# Reshaping a nanobody against molybdopterin converting factor subunit 1

The starting design was a 116-residue nanobody, modelled against molybdopterin converting factor subunit 1 from Alteromonas.

Target: MQVSVQFFAQLREQLGCQRVRIEVTDPASMKDVKDALARHFPDQADVFDSPLLMACNQQLVDGSHQVNASDELALFPPVTGG

Starting design: EVQLVESGGGQVETGGSLRLSCQASGSLSDYVLIAWFRQRPGKEREFVATIMIESGRLTYGSSVKGRFTISRDNAKSTVYLQMNSLKPEDTAVYYCYAVTDDSASWGQGTQVTVSS

Predicted complex (target, then binder):
Amino acid sequence: MQVSVQFFAQLREQLGCQRVRIEVTDPASMKDVKDALARHFPDQADVFDSPLLMACNQQLVDGSHQVNASDELALFPPVTGG
Amino acid sequence: EVQLVESGGGQVETGGSLRLSCQASGSLSDYVLIAWFRQRPGKEREFVATIMIESGRLTYGSSVKGRFTISRDNAKSTVYLQMNSLKPEDTAVYYCYAVTDDSASWGQGTQVTVSS
């Protein structure tokens, strides 16, 4: 299935785009989506290993959250101290 | 440039309440989300609560769900965190975090101390 992922803030500059559509194998978790994004952006793969804020349909989720093709997925910059 | 000013921290006894404020520059409609994080002594920053600005959807960390409420006042460009039934483990520096299409920024933090 294909999923749409939107990027915000510094991620847009870092990845060079605001949104991407990627293929994931159904069933898929948010972790599977991050893994697919790391393959799609190989030069920035380490971005997806960091603790990103992730949203599914306007609600924050963790990596275990199951996704559907119709879901609106969003990623926000990593949370870091200070 | 995004500017965030937290206030409302202080000392309170176990079971007490405090309300934190985060005044954000510009209009709240300029933001994608505004969130509260906290850093407990010796710990990493952890998620507390967020509001997705356009939809109004609220999300809470499991340790605060049912005790804390996030809300907003658009006229004052301010997001609030109402903290009830406070526990010593809620002692932390509380940070406002805001995301726009192009940036993410942190406030300087406000100290909350809950005594036993």

Every structure and effect described here came from computation, and none was measured. Numbering runs sequentially along each chain, without an antibody scheme.

The binder's Val32 and Leu33 in CDR1 and Val99 in CDR3 gathered around the target's Phe76. CDR2 lay along the target loop from Gln58 to Leu60. In CDR3, Asp101 made a backbone hydrogen bond with the target's Ala9 and a salt bridge with its Arg12. Framework aromatics covered the target's Leu53, Leu60 and Val79.

Each step modified the incumbent, the best design so far.

## Step 1: Phe for Met52, Val for Thr100

Carrying phenylalanine in place of Met52 and valine in place of Thr100, the binder was predicted to bind better than the starting design. In CDR2, methionine had touched only the target's Gln58, whereas the ring also reached Ala55, Gln59, Leu60 and Phe76. Position 100 stayed peripheral, and the binder's Asp101 lost its salt bridge. The broader packing was the likeliest explanation, though neither replacement was tried alone. Both were carried forward.

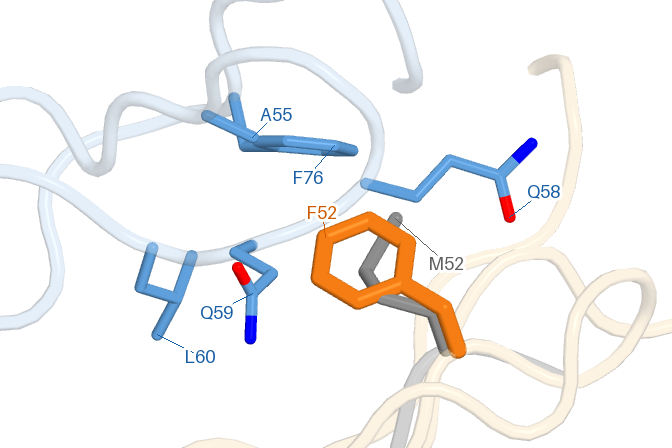
Phenylalanine (orange) in place of Met52 (gray), with the target's Ala55, Gln58, Gln59, Leu60 and Phe76 (blue). In every panel, a dashed line is a polar contact in that particular model; a bond that most other predictions lack is treated as absent in the text.

## Step 2: Tyr for Glu54

Modelling suggested that, with tyrosine in place of Glu54, the binder lost affinity. Both side chains only grazed the target's Gln58, but the binder's Leu58 lost its backbone hydrogen bond to the target's Gln59. The ring may have unsettled CDR2, and glutamate stayed.

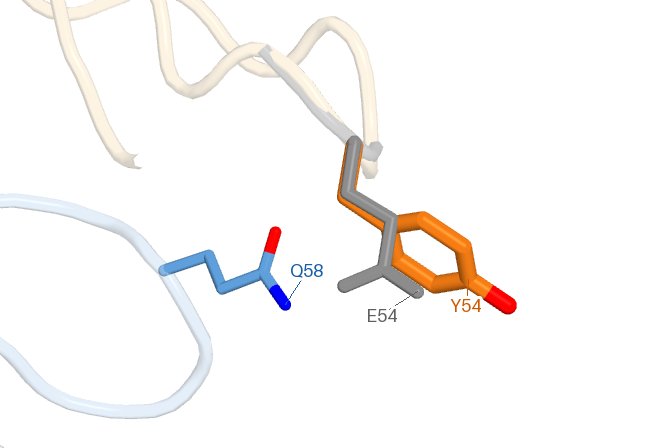
Tyrosine in place of Glu54, beside the target's Gln58.

## Step 3: Thr for Phe52, Glu for Asp101

With threonine in place of Phe52 and glutamate in place of Asp101, the predicted interaction lost much of its strength. Threonine hydrogen-bonded to the backbone of the target's Gln58 but gave up the ring's other partners. Glutamate kept the bond to the target's Ala9, packed against Phe8 and formed a salt bridge with Arg12. The new polar contacts apparently could not offset the lost packing, and the incumbent stood.

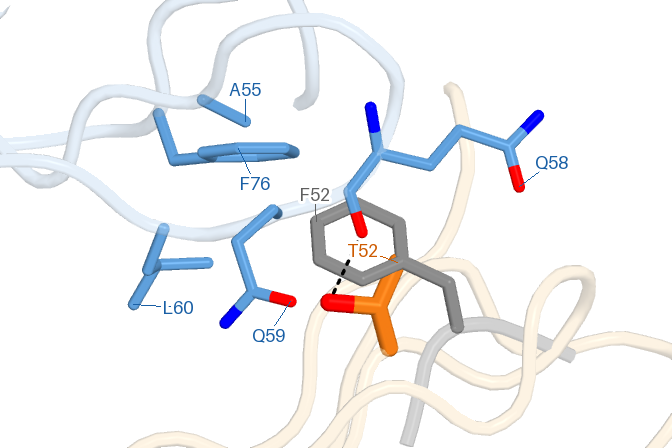
Threonine in place of Phe52, with the target's Ala55, Gln58, Gln59, Leu60 and Phe76.

## Step 4: Tyr for Leu58, Ala for Val99

Judged against the incumbent, tyrosine in place of Leu58 and alanine in place of Val99 diminished predicted binding. Position 58 lost its backbone bond to the target's Gln59. Alanine still met the target's Phe76, though with less hydrophobic surface to offer. Either could have hurt, and the pair was dropped despite a restored salt bridge from the binder's Asp101.

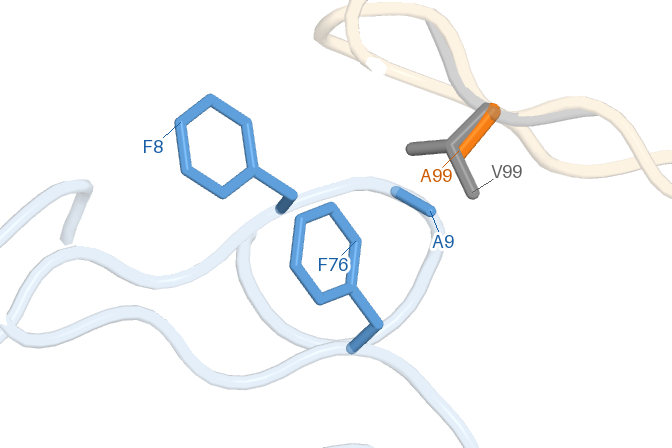
Alanine in place of Val99, near the target's Phe8, Ala9 and Phe76.

## Step 5: Lys for Leu58, Tyr for Thr59

The variant with lysine in place of Leu58 and tyrosine in place of Thr59 was predicted to engage the target far less strongly. It had no reliable placement, so its contacts could not be read. Threonine had packed against the target's Leu60 and hydrogen-bonded to its backbone, a close fit that a bulky ring might spoil. Neither replacement was kept.

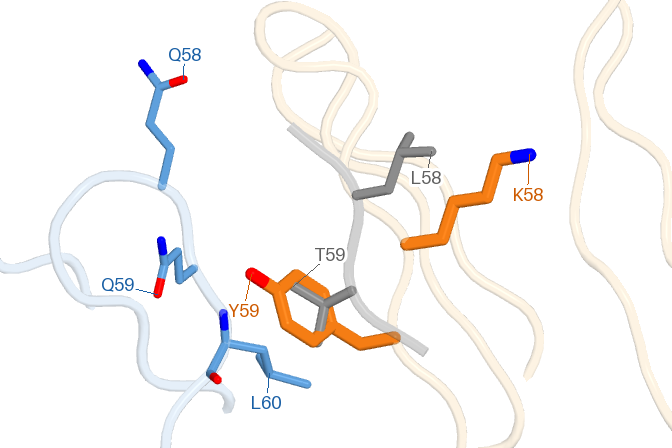
Lysine in place of Leu58 and tyrosine in place of Thr59, with the target's Gln58, Gln59 and Leu60.

## Step 6: Leu for Phe52, Arg for Ser55

The predicted consequence of leucine in place of Phe52 and arginine in place of Ser55 was greatly weakened binding, with the docking left uncertain. Leucine lacks the ring's broad face, and arginine is much longer than the serine that had hydrogen-bonded to the target's Gln58. Either mismatch could have been responsible, and the incumbent remained.

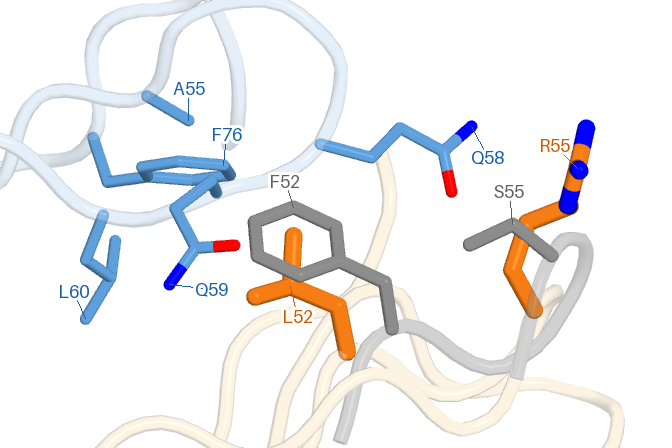
Leucine in place of Phe52 and arginine in place of Ser55, with the target's Ala55, Gln58, Leu60 and Phe76.

## Step 7: Phe for Leu33, Asp for Ala104

Carrying phenylalanine in place of Leu33 and aspartate in place of Ala104, the binder was expected to bind better than the incumbent. Position 33 still met the target's Phe76, now with an aromatic surface that may have suited it better. Position 104 traded a backbone bond to the target's Gln10 for packing against Ala9. Their contributions could not be separated, and both entered the new incumbent.

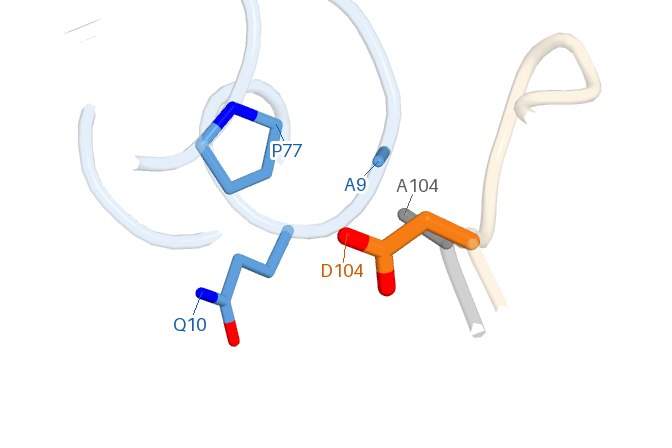
Aspartate in place of Ala104, with the target's Ala9, Gln10 and Pro77.

## Step 8: Val for Asp104

Modelling suggested that, with valine in place of Asp104, the binder gained affinity. This CDR3 position shifted its contact from the target's Ala9 to Pro77, whose nonpolar ring plausibly suited valine better than a charged group. Although the binder's Phe37 slipped off the target's Leu53, valine was carried forward.

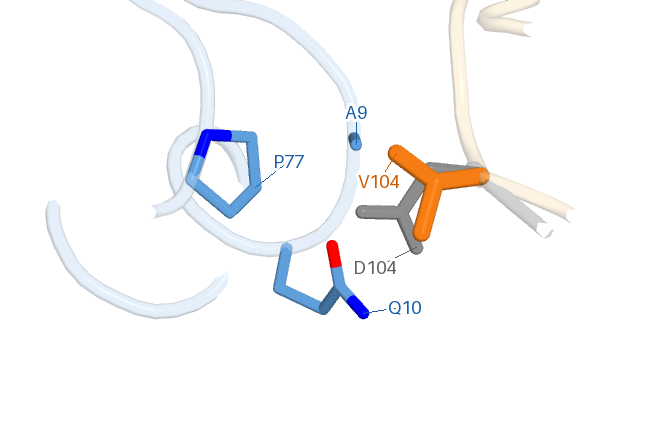
Valine in place of Asp104, with the target's Ala9, Gln10 and Pro77.

## Step 9: Leu for Phe33, Tyr for Asp102

With leucine in place of Phe33 and tyrosine in place of Asp102, the modelled interaction lost strength. Leucine still touched the target's Phe76. Tyrosine, replacing a nearly idle CDR3 aspartate, packed against the target's Arg12 and hydrogen-bonded to Gln18. Those additions did not explain the decline, which fitted a preference for Phe33 without proving it. Both replacements were discarded.

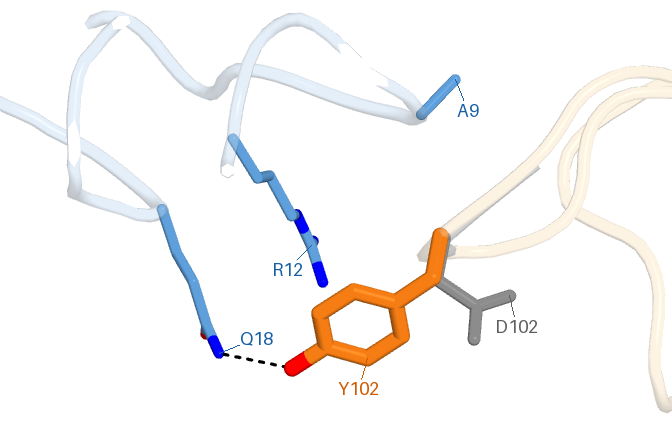
Tyrosine in place of Asp102, with the target's Ala9, Arg12 and Gln18.

## Step 10: Met for Arg57, Phe for Leu58

Methionine in place of Arg57 and phenylalanine in place of Leu58 conferred poorer predicted binding than the incumbent's. Methionine packed against the target's Gln58 and Gln59 but could not reproduce arginine's hydrogen bond to the backbone of the target's Asn57. Position 58 kept its backbone bond, making the arginine's loss the likelier cause. The incumbent held.

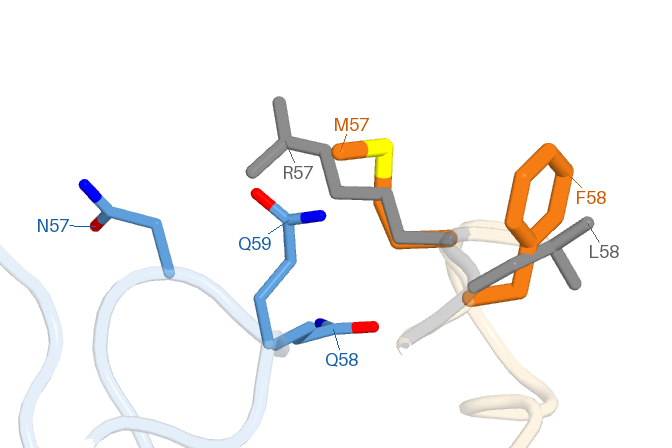
Methionine in place of Arg57 and phenylalanine in place of Leu58, with the target's Asn57, Gln58 and Gln59.

## Step 11: Val for Leu58

The variant with valine in place of Leu58 was predicted to engage the target about as strongly as the incumbent. The hydrogen bond to the target's Gln59 survived, and since it came from the backbone, shortening the side chain probably mattered little. Leucine was retained.

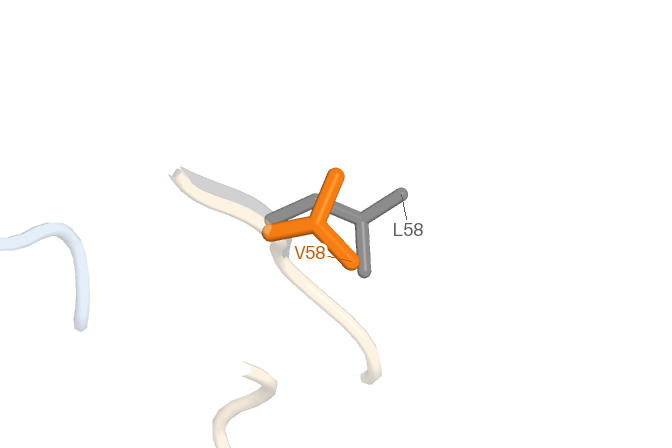
Valine in place of Leu58, with no target residue close enough to be drawn.

## Step 12: Tyr for Phe52, Asn for Ser103

The computed consequence of tyrosine in place of Phe52 and asparagine in place of Ser103 was much weaker binding. Tyrosine kept the target's Ala55, Gln58 and Phe76 but lost Gln59 and Leu60, while position 103 remained at the fringe of the interface. The added hydroxyl may have fitted poorly in this largely nonpolar site. Neither replacement was adopted.

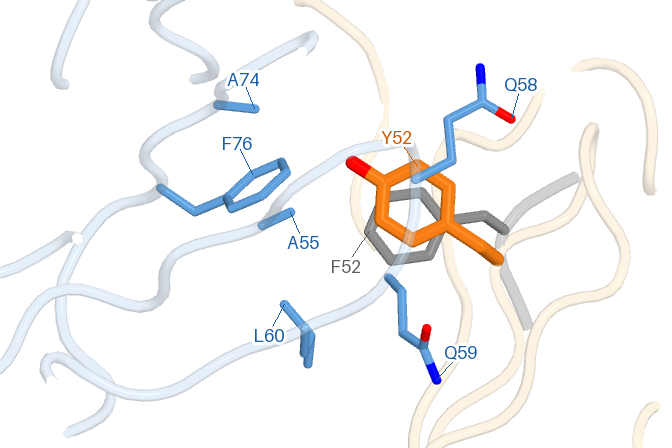
Tyrosine in place of Phe52, with the target's Ala55, Gln58, Gln59, Leu60, Ala74 and Phe76.

## Step 13: Gly for Asp101, Tyr for Asp102

Carrying glycine in place of Asp101 and tyrosine in place of Asp102, the binder was predicted to bind far worse. Position 101 lost its hold on the target's Ala9 and Arg12. Tyrosine took over the backbone bond to Ala9 and also met Gln6, Phe8 and Arg12. Meanwhile, the binder's Phe52 left the target's Phe76, and Leu58 lost its backbone bond. A rearranged CDR3 seemed to have pulled CDR2 out of position, and the pair was set aside.

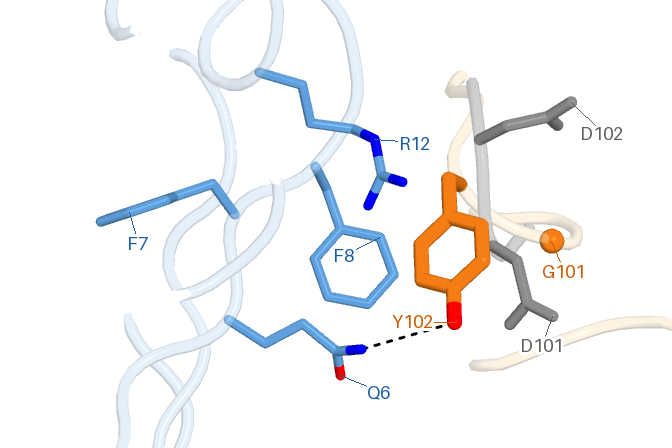
Glycine in place of Asp101 and tyrosine in place of Asp102, with the old binder overlaid on the new pose near the target's Gln6, Phe8 and Arg12.

## Step 14: Asn for Phe52, Leu for Thr59

Modelling suggested that, with asparagine in place of Phe52 and leucine in place of Thr59, the binder lost much of its affinity. No dependable pose emerged. The pair removed both a ring and a hydroxyl beside the target's Leu60, plausibly undermining the CDR2 fit. The incumbent was unchanged.

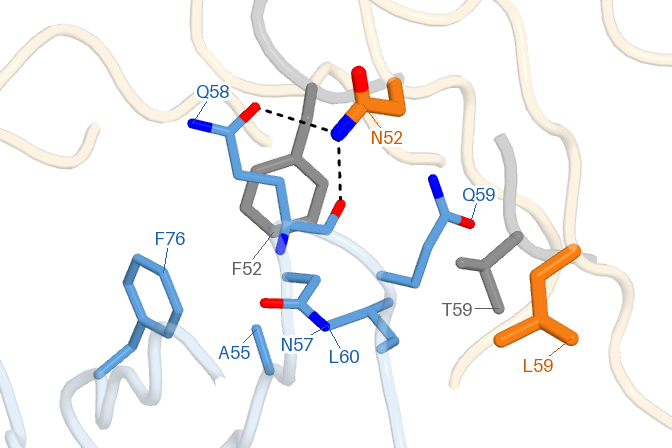
Asparagine in place of Phe52 and leucine in place of Thr59, with the target's Ala55, Gln58, Leu60 and Phe76.

## Step 15: Val for Phe33, Gly for Asp101

With valine in place of Phe33 and glycine in place of Asp101, the predicted interaction weakened sharply, and the binder could not be placed with confidence. Valine offered less surface to the target's Phe76, while flexible glycine may have loosened the anchor at the target's Ala9 and Arg12. Neither was kept.

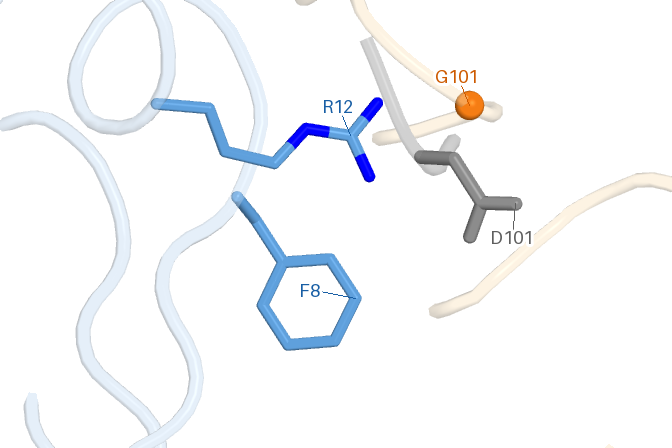
Glycine in place of Asp101, with the target's Phe8 and Arg12.

## Step 16: Gly for Tyr97, Phe for Val100

Judged against the incumbent, glycine in place of Tyr97 and phenylalanine in place of Val100 greatly diminished predicted binding and left the pose unresolved. Tyr97 had only brushed the target's Leu53, Pro77 and Val79, and Val100 its Phe8 and Ala9. Such light contacts did not account for the loss, and both original residues stayed.

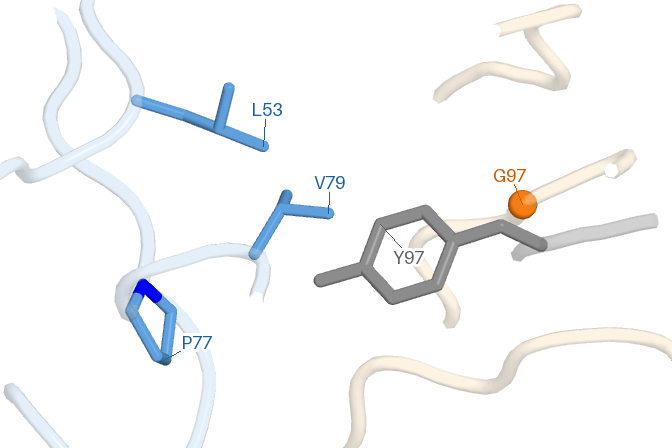
Glycine in place of Tyr97, with the target's Leu53, Pro77 and Val79.

## Step 17: Phe for Glu54

The variant with phenylalanine in place of Glu54 was expected to engage the target less strongly. In this incumbent, glutamate hydrogen-bonded to the target's Gln58, which the ring merely skimmed. As with tyrosine earlier, an aromatic group seemed to bring nothing useful to this polar edge, so glutamate remained.

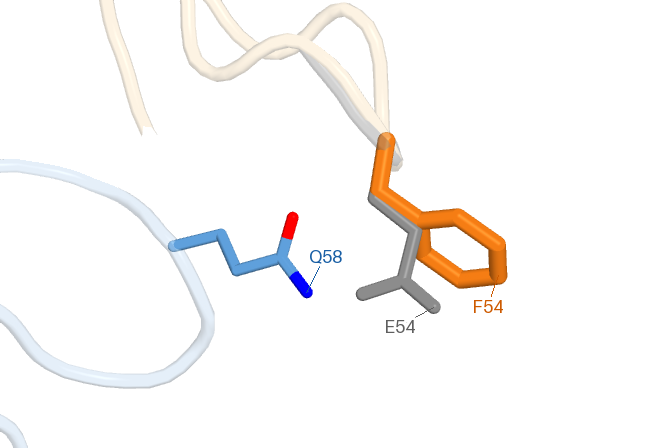
Phenylalanine in place of Glu54, beside the target's Gln58.

## Step 18: Lys for Tyr97

The predicted consequence of lysine in place of Tyr97 was far weaker binding, with no trustworthy pose. This single replacement showed that the position mattered despite its light contacts. Tyrosine may have supported CDR3 or shielded the target's nonpolar Leu53, Pro77 and Val79, jobs for which both lysine and glycine are poorly suited. It stayed in place.

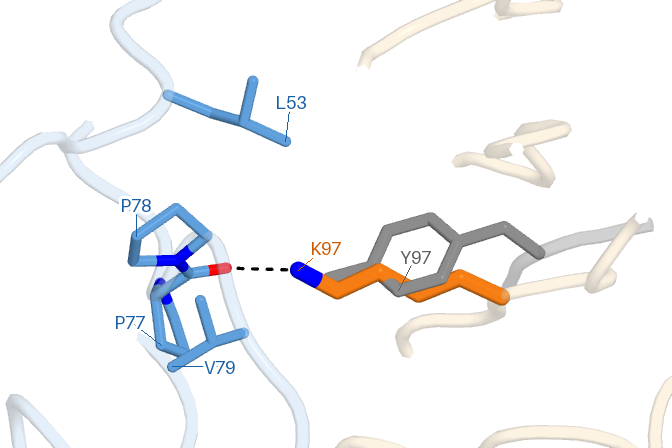
Lysine in place of Tyr97, with the target's Leu53, Pro77, Pro78 and Val79.

## The final design

The best design was the incumbent from step 8, with phenylalanine in place of both Leu33 and Met52, and valine in place of both Thr100 and Ala104. It was predicted to bind far better than the start, and its interface was modelled with confidence.

Final design: EVQLVESGGGQVETGGSLRLSCQASGSLSDYVFIAWFRQRPGKEREFVATIFIESGRLTYGSSVKGRFTISRDNAKSTVYLQMNSLKPEDTAVYYCYAVVDDSVSWGQGTQVTVSS

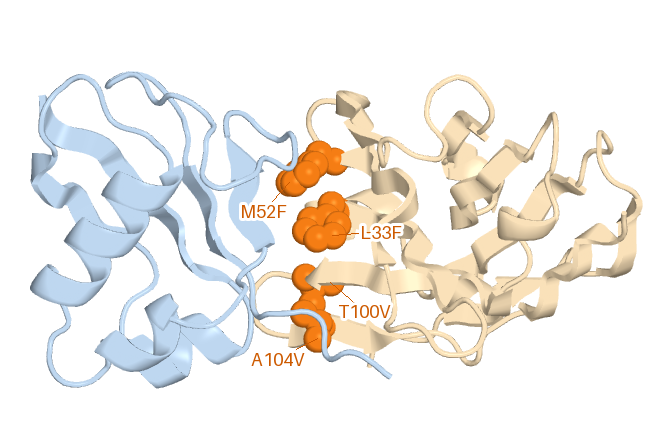
The final complex, with the target in pale blue, the binder in pale orange and the side chains that differ from the start as orange spheres.

## What this target wants from a binder

The predictions favored hydrophobic cover around the target's Phe76, supplied by the binder's Val32, Phe33, Phe52 and Val99. Phe52 also reached across to the target's Gln58–Leu60 loop. Every variant that replaced it fared far worse, although each carried a second change.

Along that loop, the predictions favored polar partners: the binder's Glu54 and Ser55 for the target's Gln58, Arg57 for the backbone of Asn57, and Thr59 for that of Leu60. Binder position 58 contributed through its backbone and accepted leucine or valine.

In CDR3, they favored Asp101 against the target's Ala9 and Arg12, nonpolar valine at 104 against Pro77, and tyrosine at 97. The framework's Phe37 and Trp106 covered the target's Val79, and Phe47 its Leu60.

The clearest things to avoid were aromatic rings at binder position 54, lysine at 97 and aspartate at 104, with glycine at 101 suspect from paired replacements. A salt bridge to the target's Arg12 was not enough to rescue a variant, and the best predicted design did without one.